The target is a bacterial transcriptional regulator.

Target sequence: MADELFKALADSTRRTILDELAERSGQTLFELCTRLSVKHQLRMSRQAVSQHLAVLEQAGLVESRREGRYKYHDLNVGPLQSITERWISPEETEHKS

Starting nanobody, numbered sequentially along its chain: QVQLQESGGGLVQAGGSLRLSCAASGYTSSANFLGWYRQAPGKEREFVAAINRRGGTYYADSVKGRFTISRDNAKNTVYLQMNSLKPEDTAVYYCAALYFRRGIINFYWGQGTQVTVSS

Backbone model:
Amino acid sequence: MADELFKALADSTRRTILDELAERSGQTLFELCTRLSVKHQLRMSRQAVSQHLAVLEQAGLVESRREGRYKYHDLNVGPLQSITERWISPEETEHKS
Amino acid sequence: QVQLQESGGGLVQAGGSLRLSCAASGYTSSANFLGWYRQAPGKEREFVAAINRRGGTYYADSVKGRFTISRDNAKNTVYLQMNSLKPEDTAVYYCAALYFRRGIINFYWGQGTQVTVSS
């Protein structure tokens, strides 16, 4: 779980997608592609952006919802908040201090 | 502007140990995570270890039990103690800082330090 989260964050394109969703939640694939191209100079195919979104969804950082005939993508900061507020990992209790 | 400077890399024999340091300067007192990634030639950069502001630690499965991450909050410095090193640990190690503030995610990399483990 946490390993997948940190792996998802390693790619600069995925981080840019997260920043866009943090700024404006509820974007369709088309909106994201447009904003990535115009604001960030990232000219990517819809398929490439969709693959990044799938990785972010698997990490729990993006959630999808359908309203009518459109699919919207939302940032889910819960996994990040959970691991930033954890005092000590169960795996590392013996490493203390 | 955040700047990260790694040190401690070098050549070591298999089974040996190294300790990496990363000094963070600039706007760094509020980093949510400090950590390490690595990149071997011809491979994608992969997660190694991270530590949050409250001391919570996270490790990639390939290094659990061998590597220990720690931080000095007063110096805003993160350390990676690498024990029982293997040739497959050979890579450029990058320090990373993650800031999450009001829904904005900022991620910073250092320039990297080479670690070479010979058999």

All structures and binding outcomes here come from computation rather than measurement.

## Mutant 1

Problem: In the binder's CDR2, Arg54 hydrogen-bonds to the backbone of target Glu85 and lies against Glu85 and Trp87. What happens on changing arginine 54 to tryptophan?

Solution: The mutation is predicted to be tolerated, and the starting design remains the current lead. Tryptophan only grazes target Thr84 and Glu85, so the arginine's contacts appear dispensable.

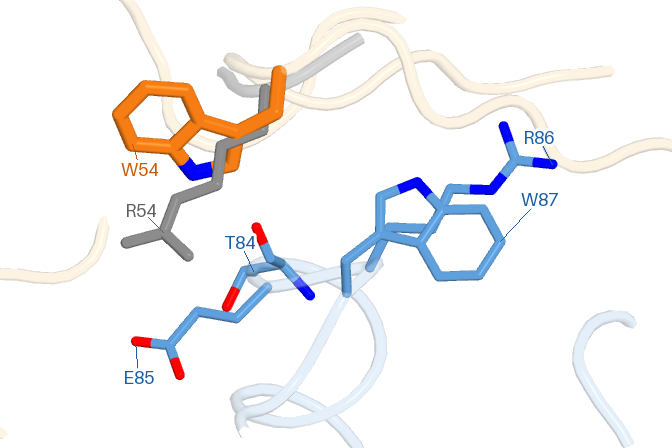
Arginine 54 (gray) to tryptophan (orange), with target Thr84, Glu85, Arg86 and Trp87 in blue. Only one of the repeated predictions is pictured each time, with dashes for its possible hydrogen bonds; the description keeps to bonds found in a majority of the models.

## Mutant 2

Problem: Gly103 in CDR3 just reaches target Ala22 and Leu75. What does changing glycine 103 to arginine do?

Solution: The modelled interaction gets stronger, and this becomes the current lead. Arginine rests against target Ala22, Leu75 and Val77, whose nonpolar surface probably suits its long hydrocarbon stem.

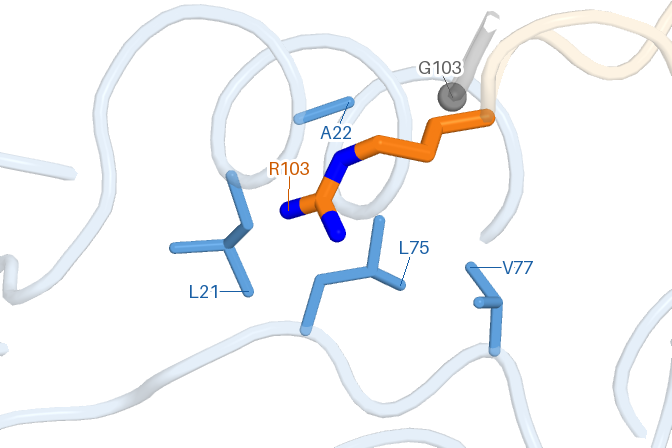
Glycine 103 to arginine, near target Ala22, Leu75 and Val77.

## Mutant 3

Problem: Ser29 in CDR1 has no lasting target contact. Does changing serine 29 to tyrosine matter?

Solution: Predicted binding is about the same, and serine stays. Tyrosine also finds no stable partner, which likely explains the result.

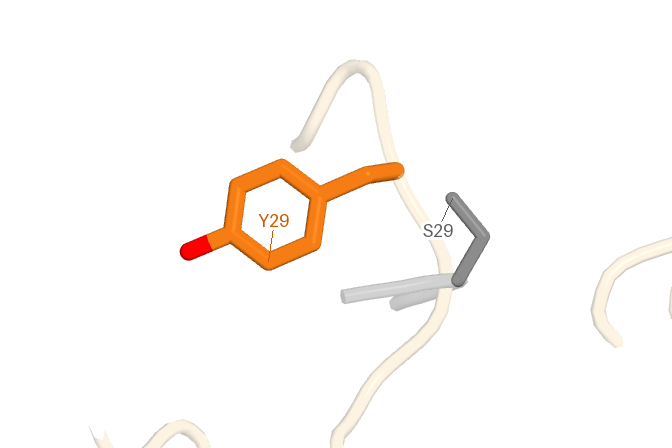
Serine 29 to tyrosine, with the old binder overlaid on the new pose and no target residue nearby.

## Mutant 4

Problem: Binder Asn52 and Tyr58, in CDR2, both hydrogen-bond to the backbone of target Ile83. Tyr58 also contacts target Ala2, Phe6, Ile83 and Arg86, while binder Arg103 covers target Ala22, Leu75 and Val77. What follows from changing asparagine 52 to lysine, tyrosine 58 to valine and arginine 103 to methionine?

Solution: The combination is predicted to be damaging and is dropped. No reliable bound arrangement emerges. Losing the backbone hydrogen bonds may contribute, but no single mutation can be blamed.

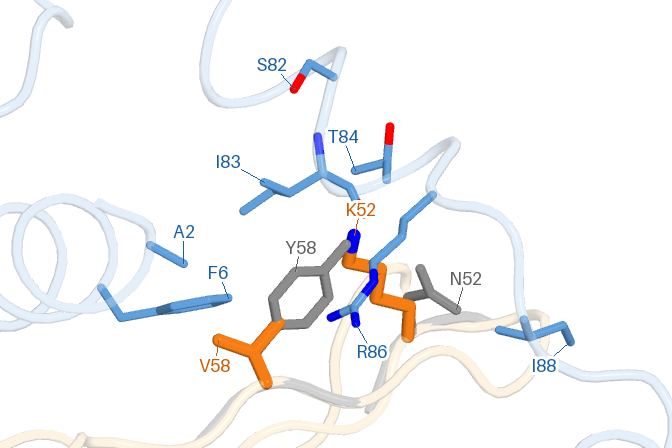
Tyrosine 58 to valine and asparagine 52 to lysine, overlaid on the earlier pose near target Phe6, Ile83 and Arg86.

## Mutant 5

Problem: Binder Tyr58 touches target Ala2, Phe6, Ile83 and Arg86 and bonds to the Ile83 backbone. What if the only mutation is tyrosine 58 to alanine?

Solution: The modelled interaction gets weaker, so tyrosine stays. Alanine touches only target Ile88, and in this setting a methyl group seems unable to replace the ring and its hydroxyl.

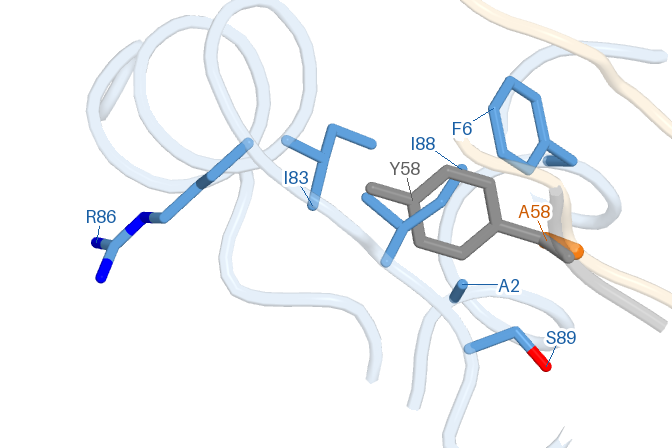
Tyrosine 58 to alanine, near target Ala2, Phe6, Ile83 and Ile88.

## Mutant 6

Problem: Phe107 in CDR3 sits against target Leu9 and Arg15. How does changing phenylalanine 107 to glutamate fare?

Solution: It is predicted to be severely damaging and is discarded. The binder can no longer be placed with confidence. A carboxylate probably suits the leucine and the arginine's stem poorly, despite the positive charge nearby.

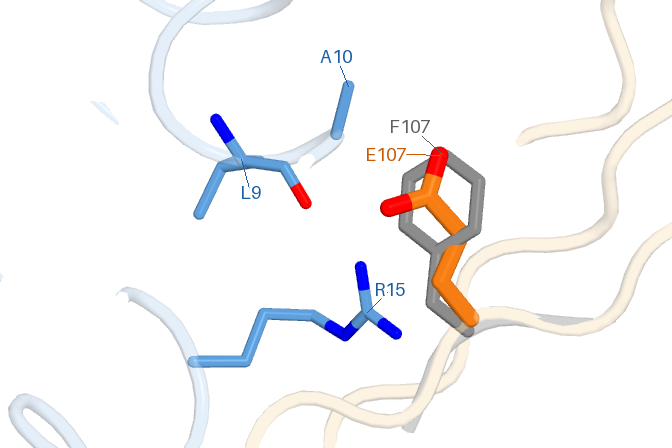
Phenylalanine 107 to glutamate, overlaid on the earlier pose beside target Leu9, Ala10 and Arg15.

## Mutant 7

Problem: Leu98 in CDR3 brushes target Leu9. What comes of changing leucine 98 to isoleucine?

Solution: The modelled interaction holds roughly level, and the current lead stands. Isoleucine meets target Phe6 as the binder shifts. Binder Phe100, Ile105 and Phe107 gain contact with target Leu9, Arg15 and Ala10, respectively. However, Phe100 leaves target Val77 and Gln81, and binder Asn52 loses its bond to target Ile83. Gains and losses may cancel.

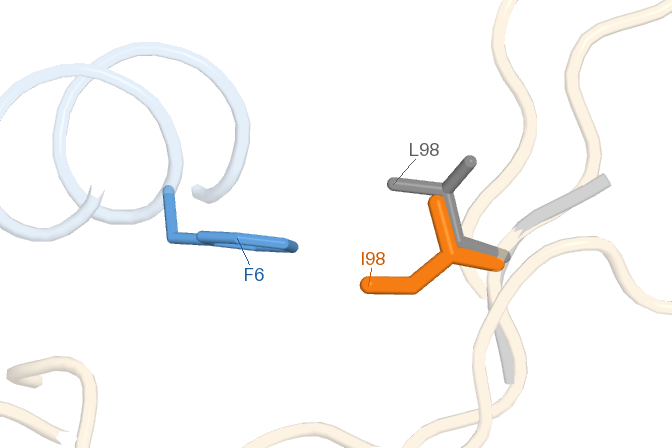
Leucine 98 to isoleucine beside target Phe6, with the old binder overlaid on the new pose.

## Mutant 8

Problem: Binder Asn52 hydrogen-bonds to the backbone of target Ile83. What is the effect of changing asparagine 52 to aspartate?

Solution: A weaker modelled interaction rules this mutant out. Aspartate contacts target Trp87 instead, and the binder moves. Its Tyr58 trades target Ile83 for a hydrogen bond to Arg86, and its Phe100 leaves target Val77. The likely cause is that aspartate cannot donate a hydrogen bond to a backbone carbonyl.

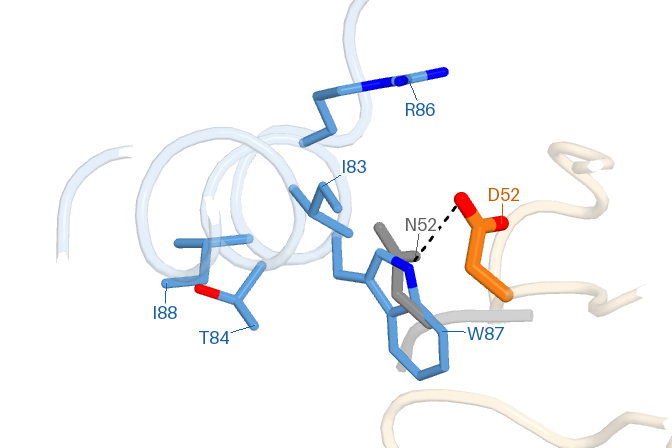
Asparagine 52 to aspartate, near target Ile83, Arg86 and Trp87.

## Mutant 9

Problem: Arg102 in CDR3 makes no consistent target contact. What happens on changing arginine 102 to glycine?

Solution: This is predicted to be advantageous and joins the current lead. Glycine only skims target Val77, but binder Arg103 gives up Val77 and bonds to the backbones of target Leu21 and Ala22. A close approach between negatively charged binder Asp61 and target Asp3 also disappears. Glycine's flexibility may let the loop settle better.

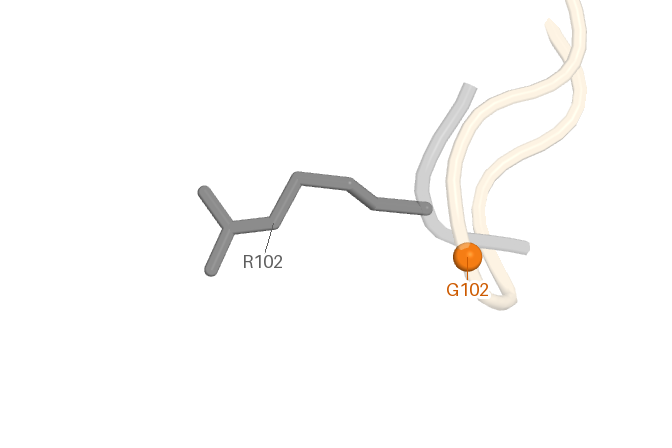
Arginine 102 to glycine, with no target residue close enough to draw.

## Mutant 10

Problem: Binder Asn52 now bonds to the backbones of target Ile83 and Arg86 and touches Thr84. How does changing asparagine 52 to tryptophan turn out?

Solution: The modelled interaction gets much weaker, and asparagine stays. No dependable placement is found. The bulky ring probably cannot fit where the small amide meets the target backbone.

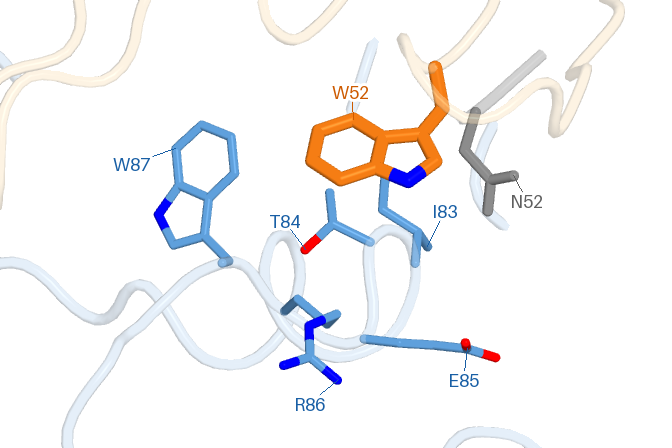
Asparagine 52 to tryptophan, near target Ile83, Thr84 and Arg86.

## Mutant 11

Problem: Phe100 in CDR3 lies on a target helix, at Val77, Leu80 and Gln81. What does changing phenylalanine 100 to leucine do?

Solution: The modelled interaction strengthens, making this the current lead. Leucine keeps contact with target Val77 and Gln81, while binder Phe33 and Leu98 now reach target Leu80. A smaller nonpolar side chain may let its neighbours close in.

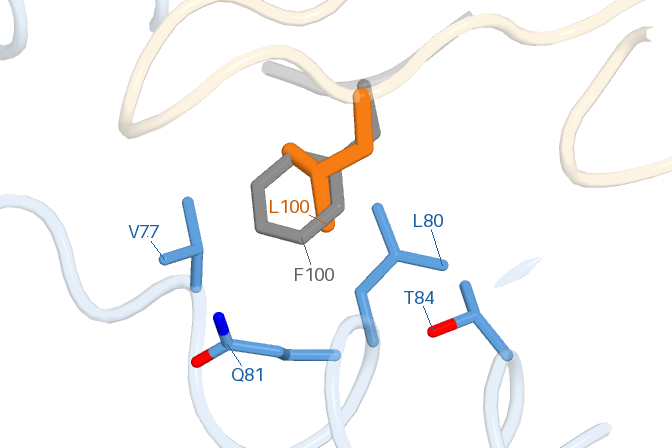
Phenylalanine 100 to leucine, beside target Val77, Leu80 and Gln81.

## Mutant 12

Problem: Ala31 in CDR1 lacks a regular partner on the target. What about changing alanine 31 to proline?

Solution: Proline is predicted to be tolerated but is not kept. It too forms no lasting contact, a plausible reason for the neutral result, although binder Trp109 now meets target Arg15.

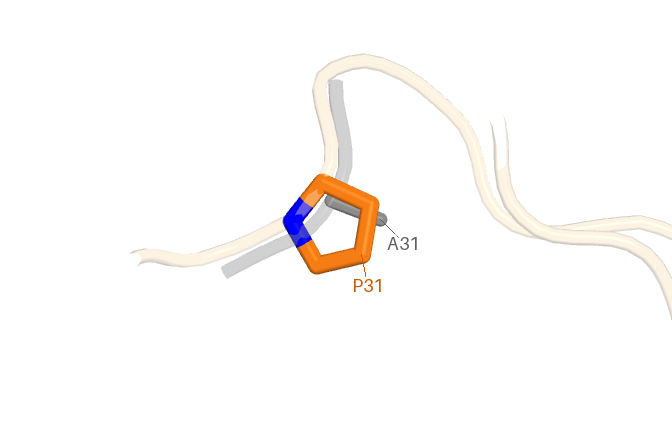
Alanine 31 to proline, with no target residue in range.

## Mutant 13

Problem: Binder Arg103 bonds to the backbone of target Leu21 and lies against Ala22 and Leu75. What follows from returning arginine 103 to glycine?

Solution: The reversal is predicted to be damaging, so arginine remains. Glycine scarcely reaches target Leu75 and Val77. Binder Phe33 loses target Leu80, though binder Trp109 gains target Arg15. As in mutant 2, the arginine's reach appears to matter.

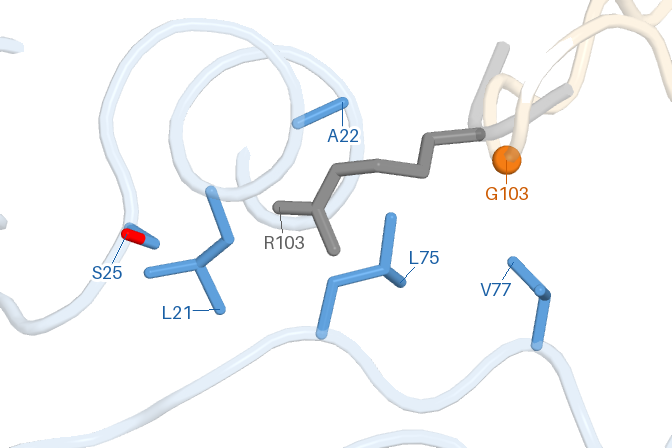
Arginine 103 to glycine, near target Leu21, Ala22, Leu75 and Val77.

## Mutant 14

Problem: Asn32 in CDR1 rests on target Thr84. Does changing asparagine 32 to histidine make a difference?

Solution: The modelled interaction is essentially unchanged, and the current lead stays. Histidine keeps the same contact, suggesting that either polar side chain serves.

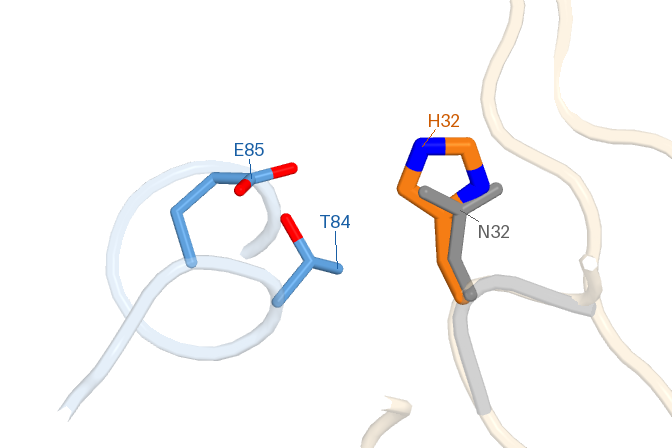
Asparagine 32 to histidine, beside target Thr84 and Glu85.

## Mutant 15

Problem: Binder Leu100 contacts target Val77 and Gln81. What results from changing leucine 100 to tyrosine?

Solution: Tyrosine is predicted to be highly damaging and is rejected. It touches target Val77, Leu80 and Gln81 and hydrogen-bonds to Gln81, while binder Tyr58 and Leu98 gain target Arg86 and Leu9, respectively. Yet binder Phe33 and Leu98 lose target Leu80, and binder Asn52 loses target Thr84. The ring may crowd out its neighbours, though the contacts do not explain so large a drop.

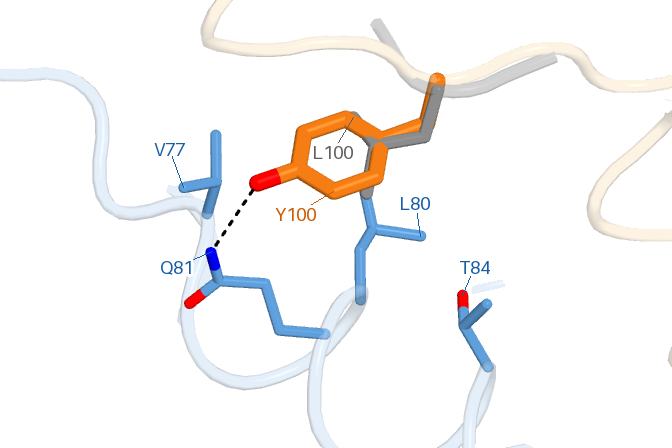
Leucine 100 to tyrosine, beside target Val77, Leu80 and Gln81.

## Mutant 16

Problem: Binder Tyr58 now touches target Ala2, Phe6, Ile83 and Ser89, whereas Leu34 in CDR1 and Asn106 in CDR3 have no persistent target contacts. What happens on changing leucine 34 to methionine, tyrosine 58 to alanine and asparagine 106 to threonine?

Solution: The modelled interaction gets stronger, and all three enter the current lead. Binder Ala58 touches target Phe6, while Met34 and Thr106 form no lasting target contacts. Framework residues Phe47 and Trp109 gain target Lys7 and Arg15, respectively. Ala58 alone weakens predicted binding in mutant 5, so context probably matters, but no one mutation can take the credit.

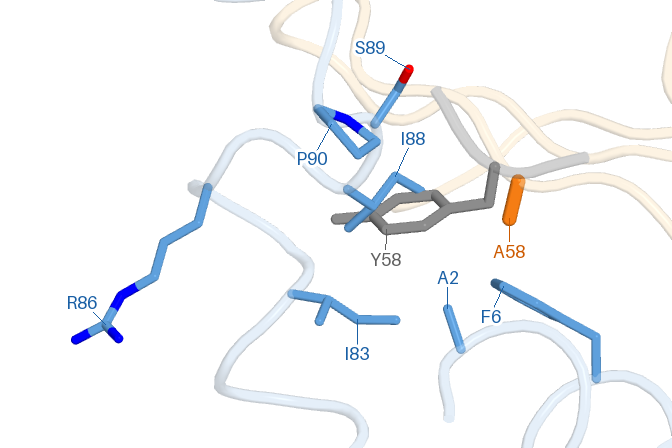
Tyrosine 58 to alanine, near target Ala2, Phe6, Ile83 and Ser89.

## Mutant 17

Problem: Ser30 in CDR1 has no stable target contact, and binder Ala58 touches target Phe6. Binder Arg103 engages target Leu21, Ala22 and Leu75. What comes of changing serine 30 to glycine, alanine 58 to tyrosine and arginine 103 to glycine?

Solution: The modelled interaction becomes far weaker, and none is kept. Binder Gly30 finds no partner, while Tyr58 contacts target Ala2, Phe6 and Ile83 and bonds to the Ile83 backbone. Binder Gly103 loses the bond to target Leu21 and merely grazes Ala22, Leu75 and Val77. Mutant 13 suggests that losing arginine contributes, but the three effects cannot be separated.

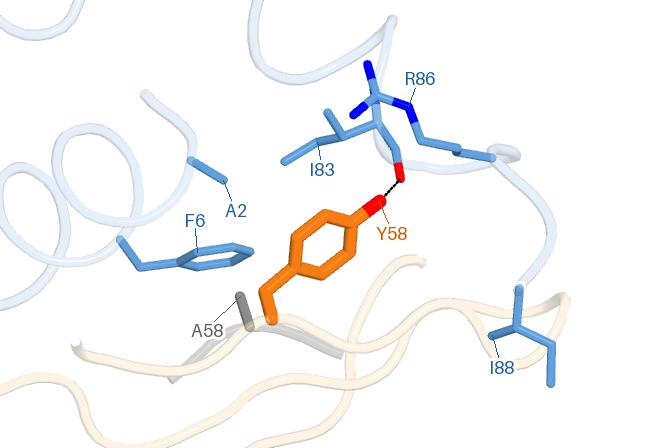
Alanine 58 to tyrosine, near target Ala2, Phe6 and Ile83.

## The resulting design

Mutant 16 is the best overall, with far stronger predicted binding than the start. It carries leucine 34 to methionine, tyrosine 58 to alanine, phenylalanine 100 to leucine, arginine 102 to glycine, glycine 103 to arginine and asparagine 106 to threonine.

Final sequence: QVQLQESGGGLVQAGGSLRLSCAASGYTSSANFMGWYRQAPGKEREFVAAINRRGGTAYADSVKGRFTISRDNAKNTVYLQMNSLKPEDTAVYYCAALYLRGRIITFYWGQGTQVTVSS

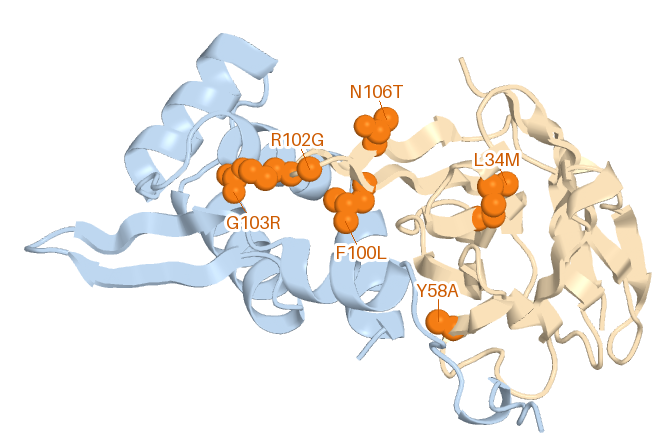
The final complex, with the target pale blue, the binder pale orange and mutated side chains as orange spheres.

## What this target wants

The predictions favor nonpolar coverage of the target's helices. In the confidently modelled final interface, binder Phe33, Tyr37, Phe47, Ala50 and Ala58 surround target Phe6, while binder Ile105 and Phe107 cover target Leu9.

In the binder's loops, they favor a small hydrogen-bond donor at 52, leucine over an aromatic ring at 100, flexible glycine at 102, long-reaching arginine at 103 and a hydrophobic ring at 107. The preferred size at 58 seems to depend on context, and the mutations tried at 29, 31, 32, 54 and 98 make little difference. For predicted binding, the choices to avoid are aspartate or tryptophan at 52, tyrosine at 100, glycine at 103 and glutamate at 107.